The target is a cupin domain-containing protein from Cytophagales, possibly just one domain of it.

Target sequence: MECHVTTLNPGETSHPPHQHPEEEILIIKEGTVEALVNGQMKQVGAGSVIFQASNQMHSIRNVGTTPTTYHVFSWHSPGTMKK

Starting binder sequence: GEEEEFSLREFLEILRRAENGDVSPTTAERALKRMFEKFAERTDDPEQIENAREAFATILEFIRNGRLSFVGVFEEQ

The predicted pose of the binder on its target:
Amino acid sequence: MECHVTTLNPGETSHPPHQHPEEEILIIKEGTVEALVNGQMKQVGAGSVIFQASNQMHSIRNVGTTPTTYHVFSWHSPGTMKK
Amino acid sequence: GEEEEFSLREFLEILRRAENGDVSPTTAERALKRMFEKFAERTDDPEQIENAREAFATILEFIRNGRLSFVGVFEEQ
Repeated sequence: MECHVTTLNPGETSHPPHQHPEEEILIIKEGTVEALVNGQMKQVGAGSVIFQASNQMHSIRNVGTTPTTYHVFSWHSPGTMKK
Repeated sequence: GEEEEFSLREFLEILRRAENGDVSPTTAERALKRMFEKFAERTDDPEQIENAREAFATILEFIRNGRLSFVGVFEEQ
């Protein structure tokens, strides 16, 4: 299990859309992002909780004019890490 | 055996109930503190512990202010 903080400057992305077996929870602390969630792009701000299910395509991009900060929890259960 | 291990599903349930008003902010705070303790018990990295502490503090602030909000569909329930 892992926890980290990510800061994105305006226009930056966390990574190209990708997927992995780990489940993740993102909590947007500040800023405005466009998130790929369940095949859809959604624009969300501070206070938003995003759950990224196992093997769901996901990506986060800062679409605001100020830095975005968000927390990430990633779970590495034995079943999740089979691959 | 491992029911006291940190679980993202349990974490999500606490957050969902706090957002819906199904639990008080005080109840949510107690549950989140226990979740943080489970995380810290299984993690030897001081940076990971500090990151988690900050994350839980941020979540509690949003819960107390009624600003926590779930985004999108995140399960097939």

All structures and effects on binding here are a model's predictions, presumably reasonable, but not measurements.

What happens when the binder takes T58R in helix 3 and L68Y in a loop? The pair is expected to hurt, so the starting design remains the incumbent, the best so far. T58 hydrogen-bonds to target H71 and touches K29, whereas arginine keeps only K29, a like charge. Y68 meets target V49 as leucine does. The lost hydrogen bond may be the cost, though neither substitution is tested alone.

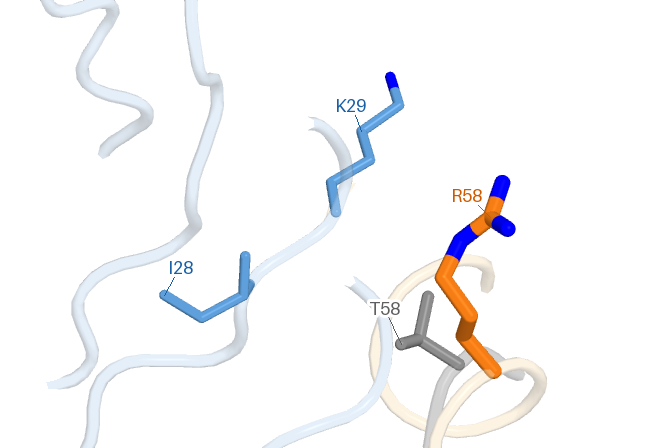
T58R near target I28 and K29, with the old binder overlaid on the new pose, the old side chain gray, the new one orange and target residues blue. Each close-up shows one of several predicted models, with close polar atoms joined by dashes; the text counts only contacts that most of the models share.

How does a variant with L8F in helix 1 and R67N in a loop compare? Predicted binding is about the same, and the incumbent stays. L8 lies against target E23, I25 and W75, and the larger ring also reaches M1, E24, F73 and S74. Residue 67 only grazes the target either way. Extra contact does not automatically bring an advantage.

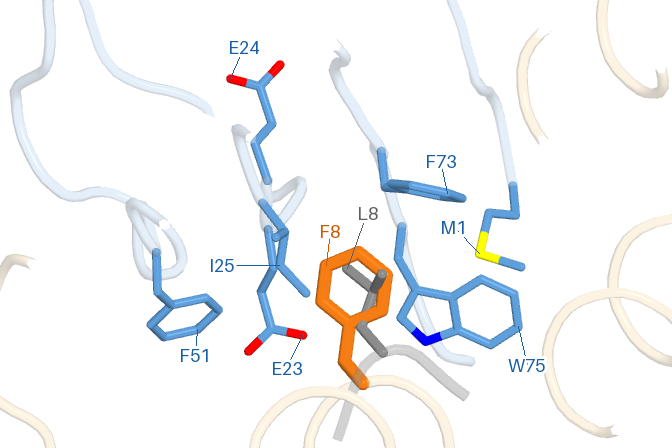
L8F among target M1, E23, I25, F73 and W75.

What about L8M with the loop substitution V71I? The model sees little difference, and neither is kept. Methionine retains leucine's partners and adds target F51. Isoleucine trades target K42 for S48 while preserving V44, I50 and the backbone hydrogen bond to V49. Both swaps conserve hydrophobic character, which may explain the tie.

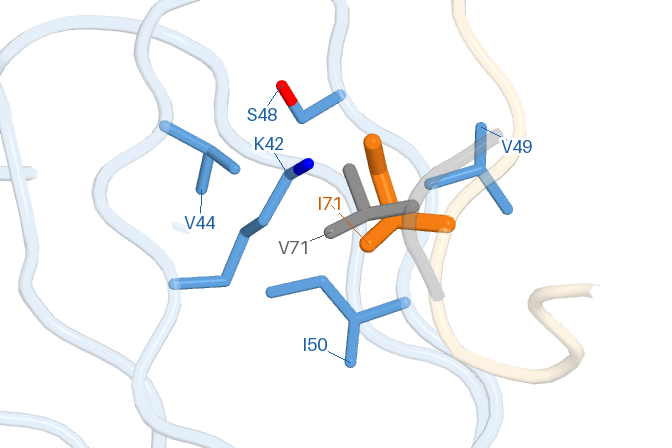
V71I beside target K42, V44, S48, V49 and I50.

Does binding change with L12A in helix 1 and F39E in helix 2? It is expected to stay about level, leaving the incumbent in place. The short alanine loses target I25 but keeps F51, while residue 39 keeps M1 and exchanges C3 for W75. New contacts from binder F6 and F11 to target W75 may offset the lost hydrophobic surface.

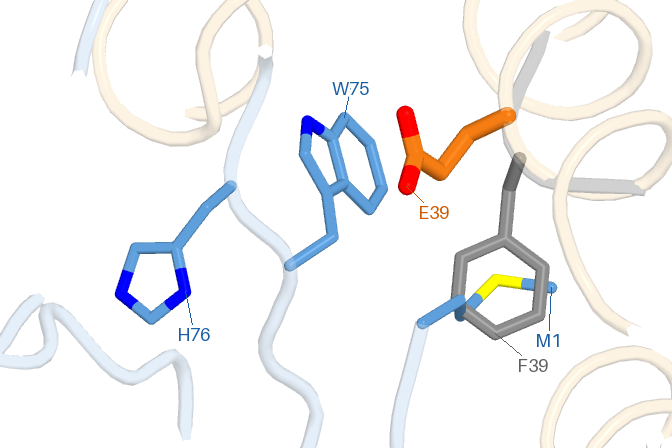
F39E near target M1, W75 and H76, with the old binder overlaid on the new pose.

What do two acids do, A52E in helix 3 and F74D in the final loop? This variant is about as likely to bind, by the model, and is set aside. Residue 52 keeps target C3 and swaps F73 for M1. Aspartate gives up phenylalanine's contact with target F51 and only brushes K42. In this arrangement, the ring at 74 seems dispensable.

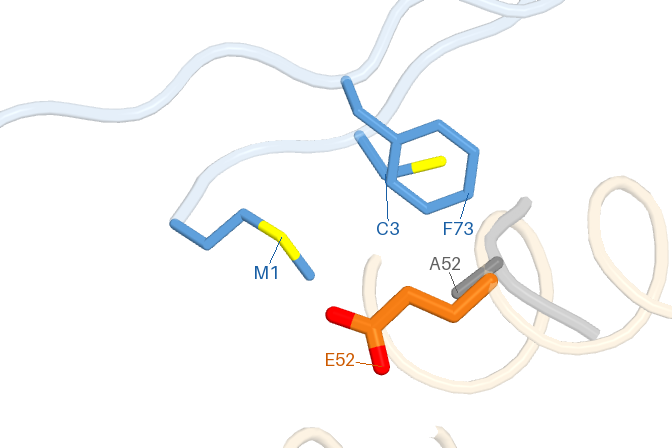
A52E beside target M1, C3 and F73.

What follows from E37R in helix 2 together with V71D? They are expected to help, and the variant becomes the incumbent. Residue 37 has no lasting target contact in either form. V71 touches target K42, V44 and I50 and pairs with the V49 backbone; D71 instead makes a backbone hydrogen bond with K42. Elsewhere, binder F6 gains a backbone hydrogen bond with target W75, F11 reaches W75, and L8 reaches F51. The loop's new attachment may seat the binder better, although E37R could contribute indirectly.

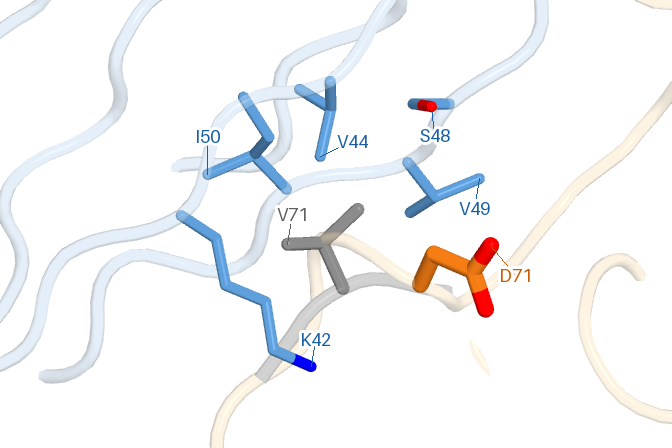
V71D beside target K42, V44, V49 and I50.

How do R9K and L15V, both in helix 1, fare? The binder is less likely to bind, by the model, so both are dropped. Neither residue at 9 holds a target contact in this comparison, and valine skims only V49 where leucine also skims I27. These small differences explain little, but the newly gained W75 and F51 contacts disappear, suggesting that helix 1 sits differently.

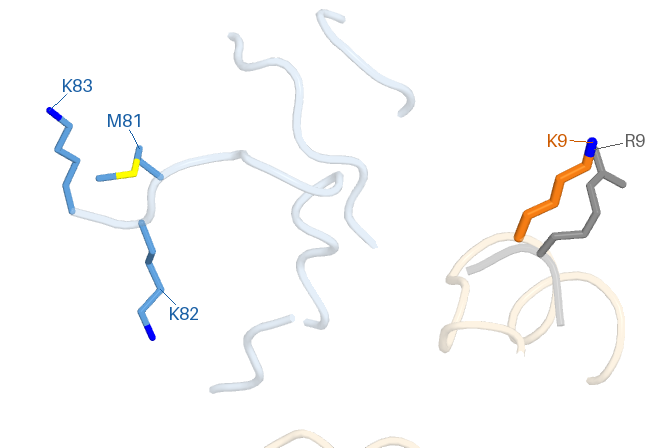
R9K with target M81, K82 and K83.

Where does L8I with the loop substitution V73E leave things? Expected binding hardly moves, and the incumbent stands. Isoleucine keeps all of leucine's partners. Residue 73 leaves target V49 and F51 for a backbone hydrogen bond with K42, and binder F74 reaches target A35. However, binder D71 loses its own bond to K42, so the changes may cancel.

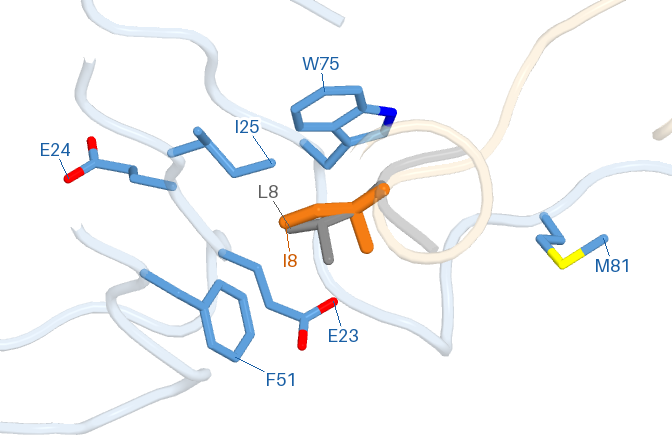
L8I among target E23, I25, F51 and W75.

What is the effect of A52L combined with S69P in the final loop? The combination is expected to hurt and is discarded. Leucine adds target F73 to alanine's C3 contact. S69 makes backbone hydrogen bonds with target G47 and V49, but proline, lacking an amide hydrogen, merely rests against G47. That broken pairing is a plausible cause, though binder F6 and F11 also lose interactions with target W75.

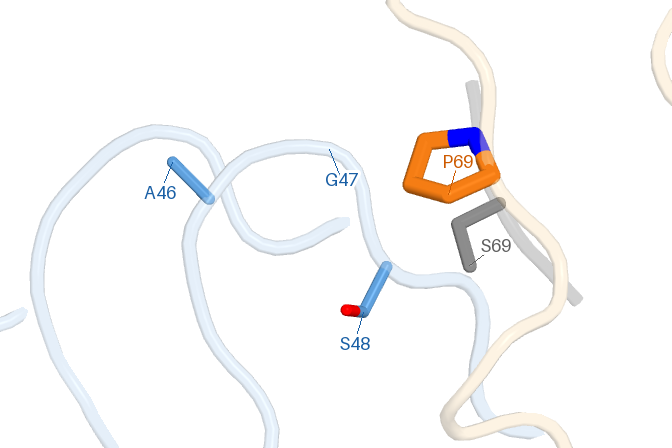
S69P beside target A46, G47 and S48.

And if the binder takes L8P with V73A? It is more likely to bind, by the model, and this variant takes over as incumbent. Proline, often tolerated near the start of a helix, keeps target E23 and W75 but releases I25 and F51. A73 exchanges valine's V49 and F51 contacts for a backbone hydrogen bond with K42, and this time binder D71 keeps its bond too. Binder F74 gains target A35 and I50, and L15 settles against V49. A better-anchored loop may explain the gain, but the two substitutions cannot be separated.

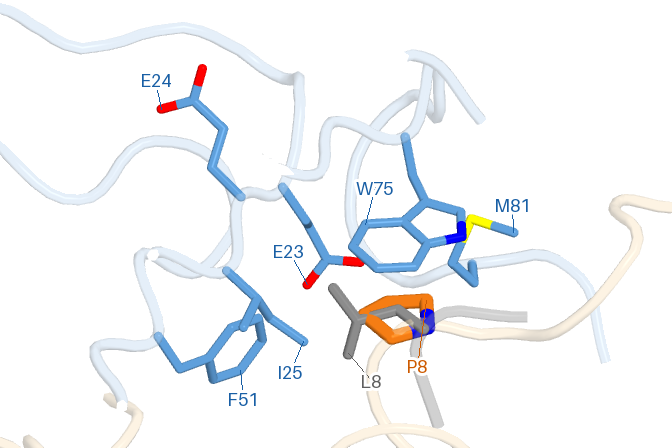
L8P among target E23, I25, F51 and W75.

What comes of the nearby loop substitutions R67E and S69R? The model expects them to hurt, and the incumbent is retained. Residue 67 still only grazes target A46 and G47, and arginine preserves serine's backbone bonds to G47 and V49. Binder E76 loses target F51, but the contacts offer no clear explanation.

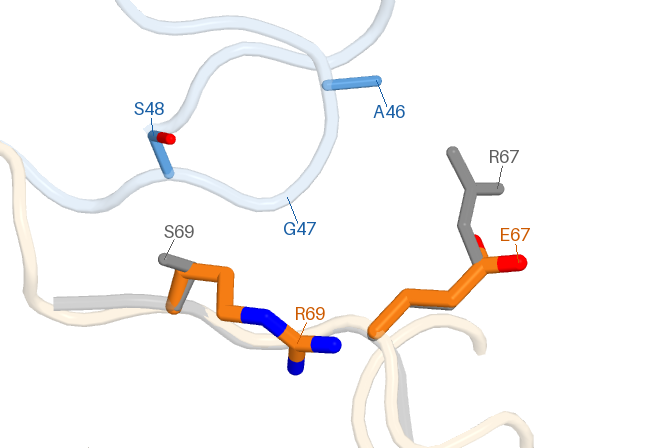
S69R and R67E near target A46, G47 and S48.

How does the binder respond to A52V plus G72T in the loop? Predicted binding is essentially unchanged, so neither is adopted. Valine touches target C3 as alanine does, while threonine loses glycine's faint contacts around target K42 and I50. Binder D71 gains a salt bridge to K42, perhaps balanced by lost contacts with target H4, E23 and I27.

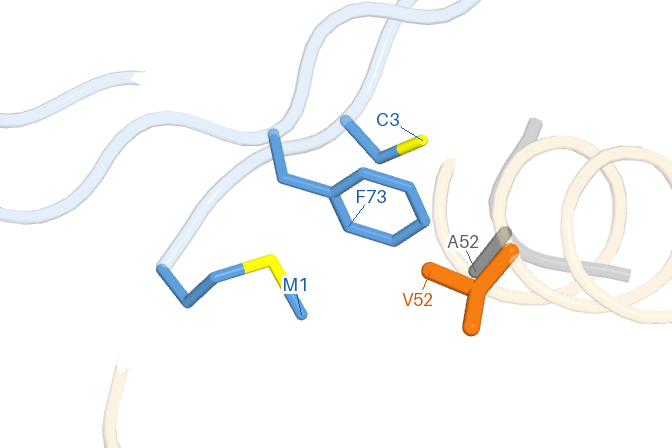
A52V beside target M1, C3 and F73.

What does the loop pair A73Q and F74P do? This variant is less likely to bind, by the model, and is not kept. Glutamine touches target F51 but lacks alanine's backbone bond with K42. The incumbent's F74 spreads across target A35, V37, Q40, K42 and I50, whereas proline scarcely reaches Q40. Either loss could loosen the loop.

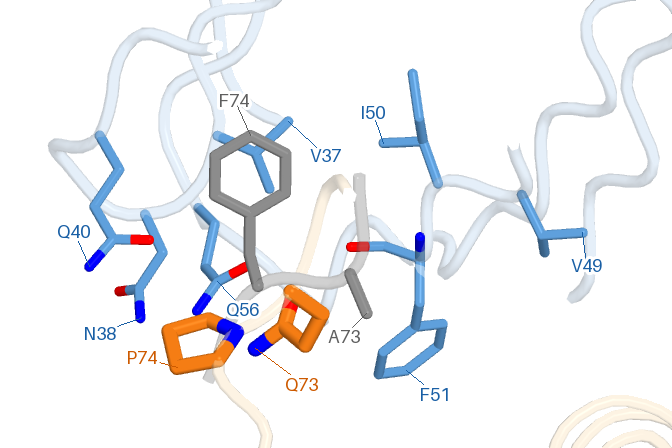
F74P and A73Q near target V37, Q40, I50 and F51.

What if F74P comes with D71V? These substitutions are expected to hurt, and the incumbent holds. Valine recovers target V44, I50 and the V49 backbone bond, but gives up the bond with K42. P74 loses hold of the target altogether. The binder also moves, and its F6 leaves target W75. Restoring the original valine apparently cannot make up for these losses.

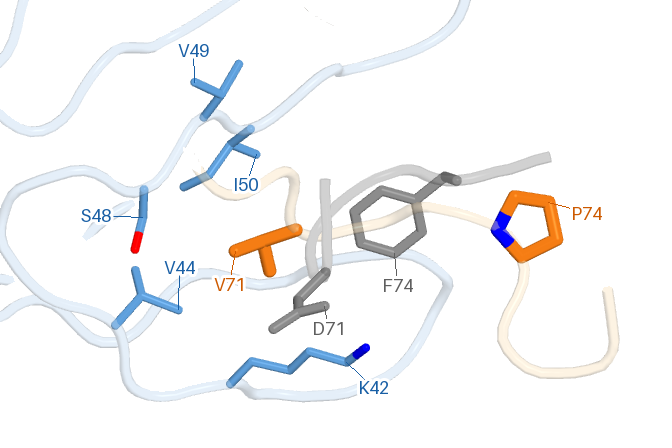
F74P and D71V near target K42, V44, V49 and I50, with the old binder overlaid on the new pose.

How does F74P fare alongside F11L in helix 1? By the model, binding becomes less likely, and both are rejected. Leucine keeps target I25 and F73 but loses the aromatic contact with W75, which binder F6 also releases. Proline again finds no stable partner. The interface appears weakened in two places, so the blame cannot be divided.

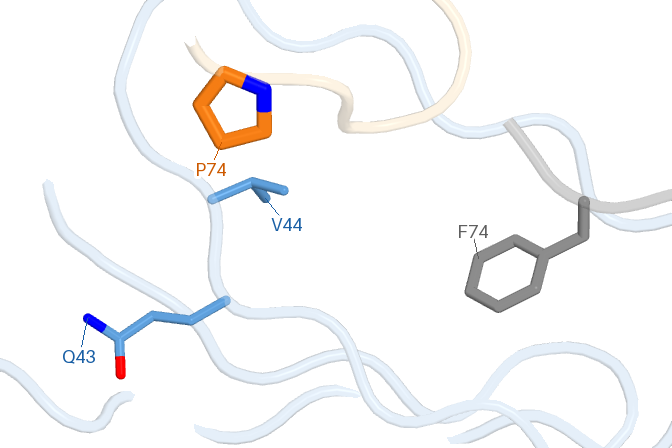
F74P with target Q43 and V44, with the old binder overlaid on the new pose.

What results from pairing F74P with S69R? The pair is expected to hurt, so the incumbent is unchanged. R69 keeps the backbone bonds to target G47 and V49, but P74 touches only K42. Binder A73 loses its bond with K42, and R9 loses its salt bridge with target E23. Every F74P variant falls behind, suggesting that the ring matters once it covers the patch around target V37, or that proline distorts the loop.

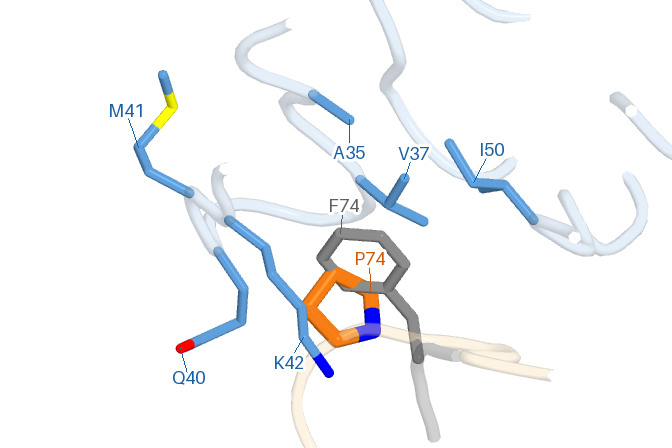
F74P beside target A35, V37, Q40, K42 and I50.

The best design overall carries L8P, E37R, V71D and V73A. It has a confidently predicted interface and is far more likely to bind, by the model, than the starting design.

Final binder sequence: GEEEEFSPREFLEILRRAENGDVSPTTAERALKRMFRKFAERTDDPEQIENAREAFATILEFIRNGRLSFDGAFEEQ

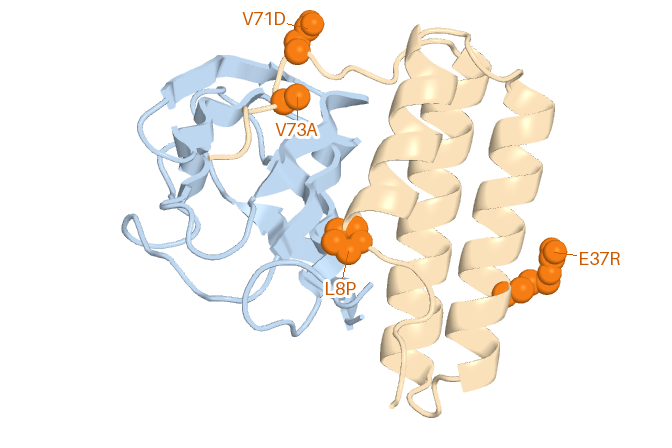
The final complex, with the target pale blue, the binder pale orange and side chains that differ from the start as orange spheres.

The predictions favor hydrophobic cover for the target's strands at I25, I27, V49, F51, F73 and W75. Binder F6, F11, L12, L15, F56, I59 and F62 supply much of it, with aromatic rings against W75. Polar anchors accompany them: binder T58 bonds to target H71, Q48 and N51 to the C3 backbone, and R9 to E23. Binder position 8 accepts varied nonpolar side chains, with no evident reward for bulk.

In the binder's final loop, the predictions favor serine at 69 pairing with the target backbone at G47 and V49, aspartate at 71 and a small alanine at 73 for backbone bonds with K42, and phenylalanine at 74 over A35, V37 and I50. Since all substitutions come in pairs, the cautions are inferences: avoid arginine at 58, proline or arginine at 69, proline at 74, and changes that pull the binder away from target W75.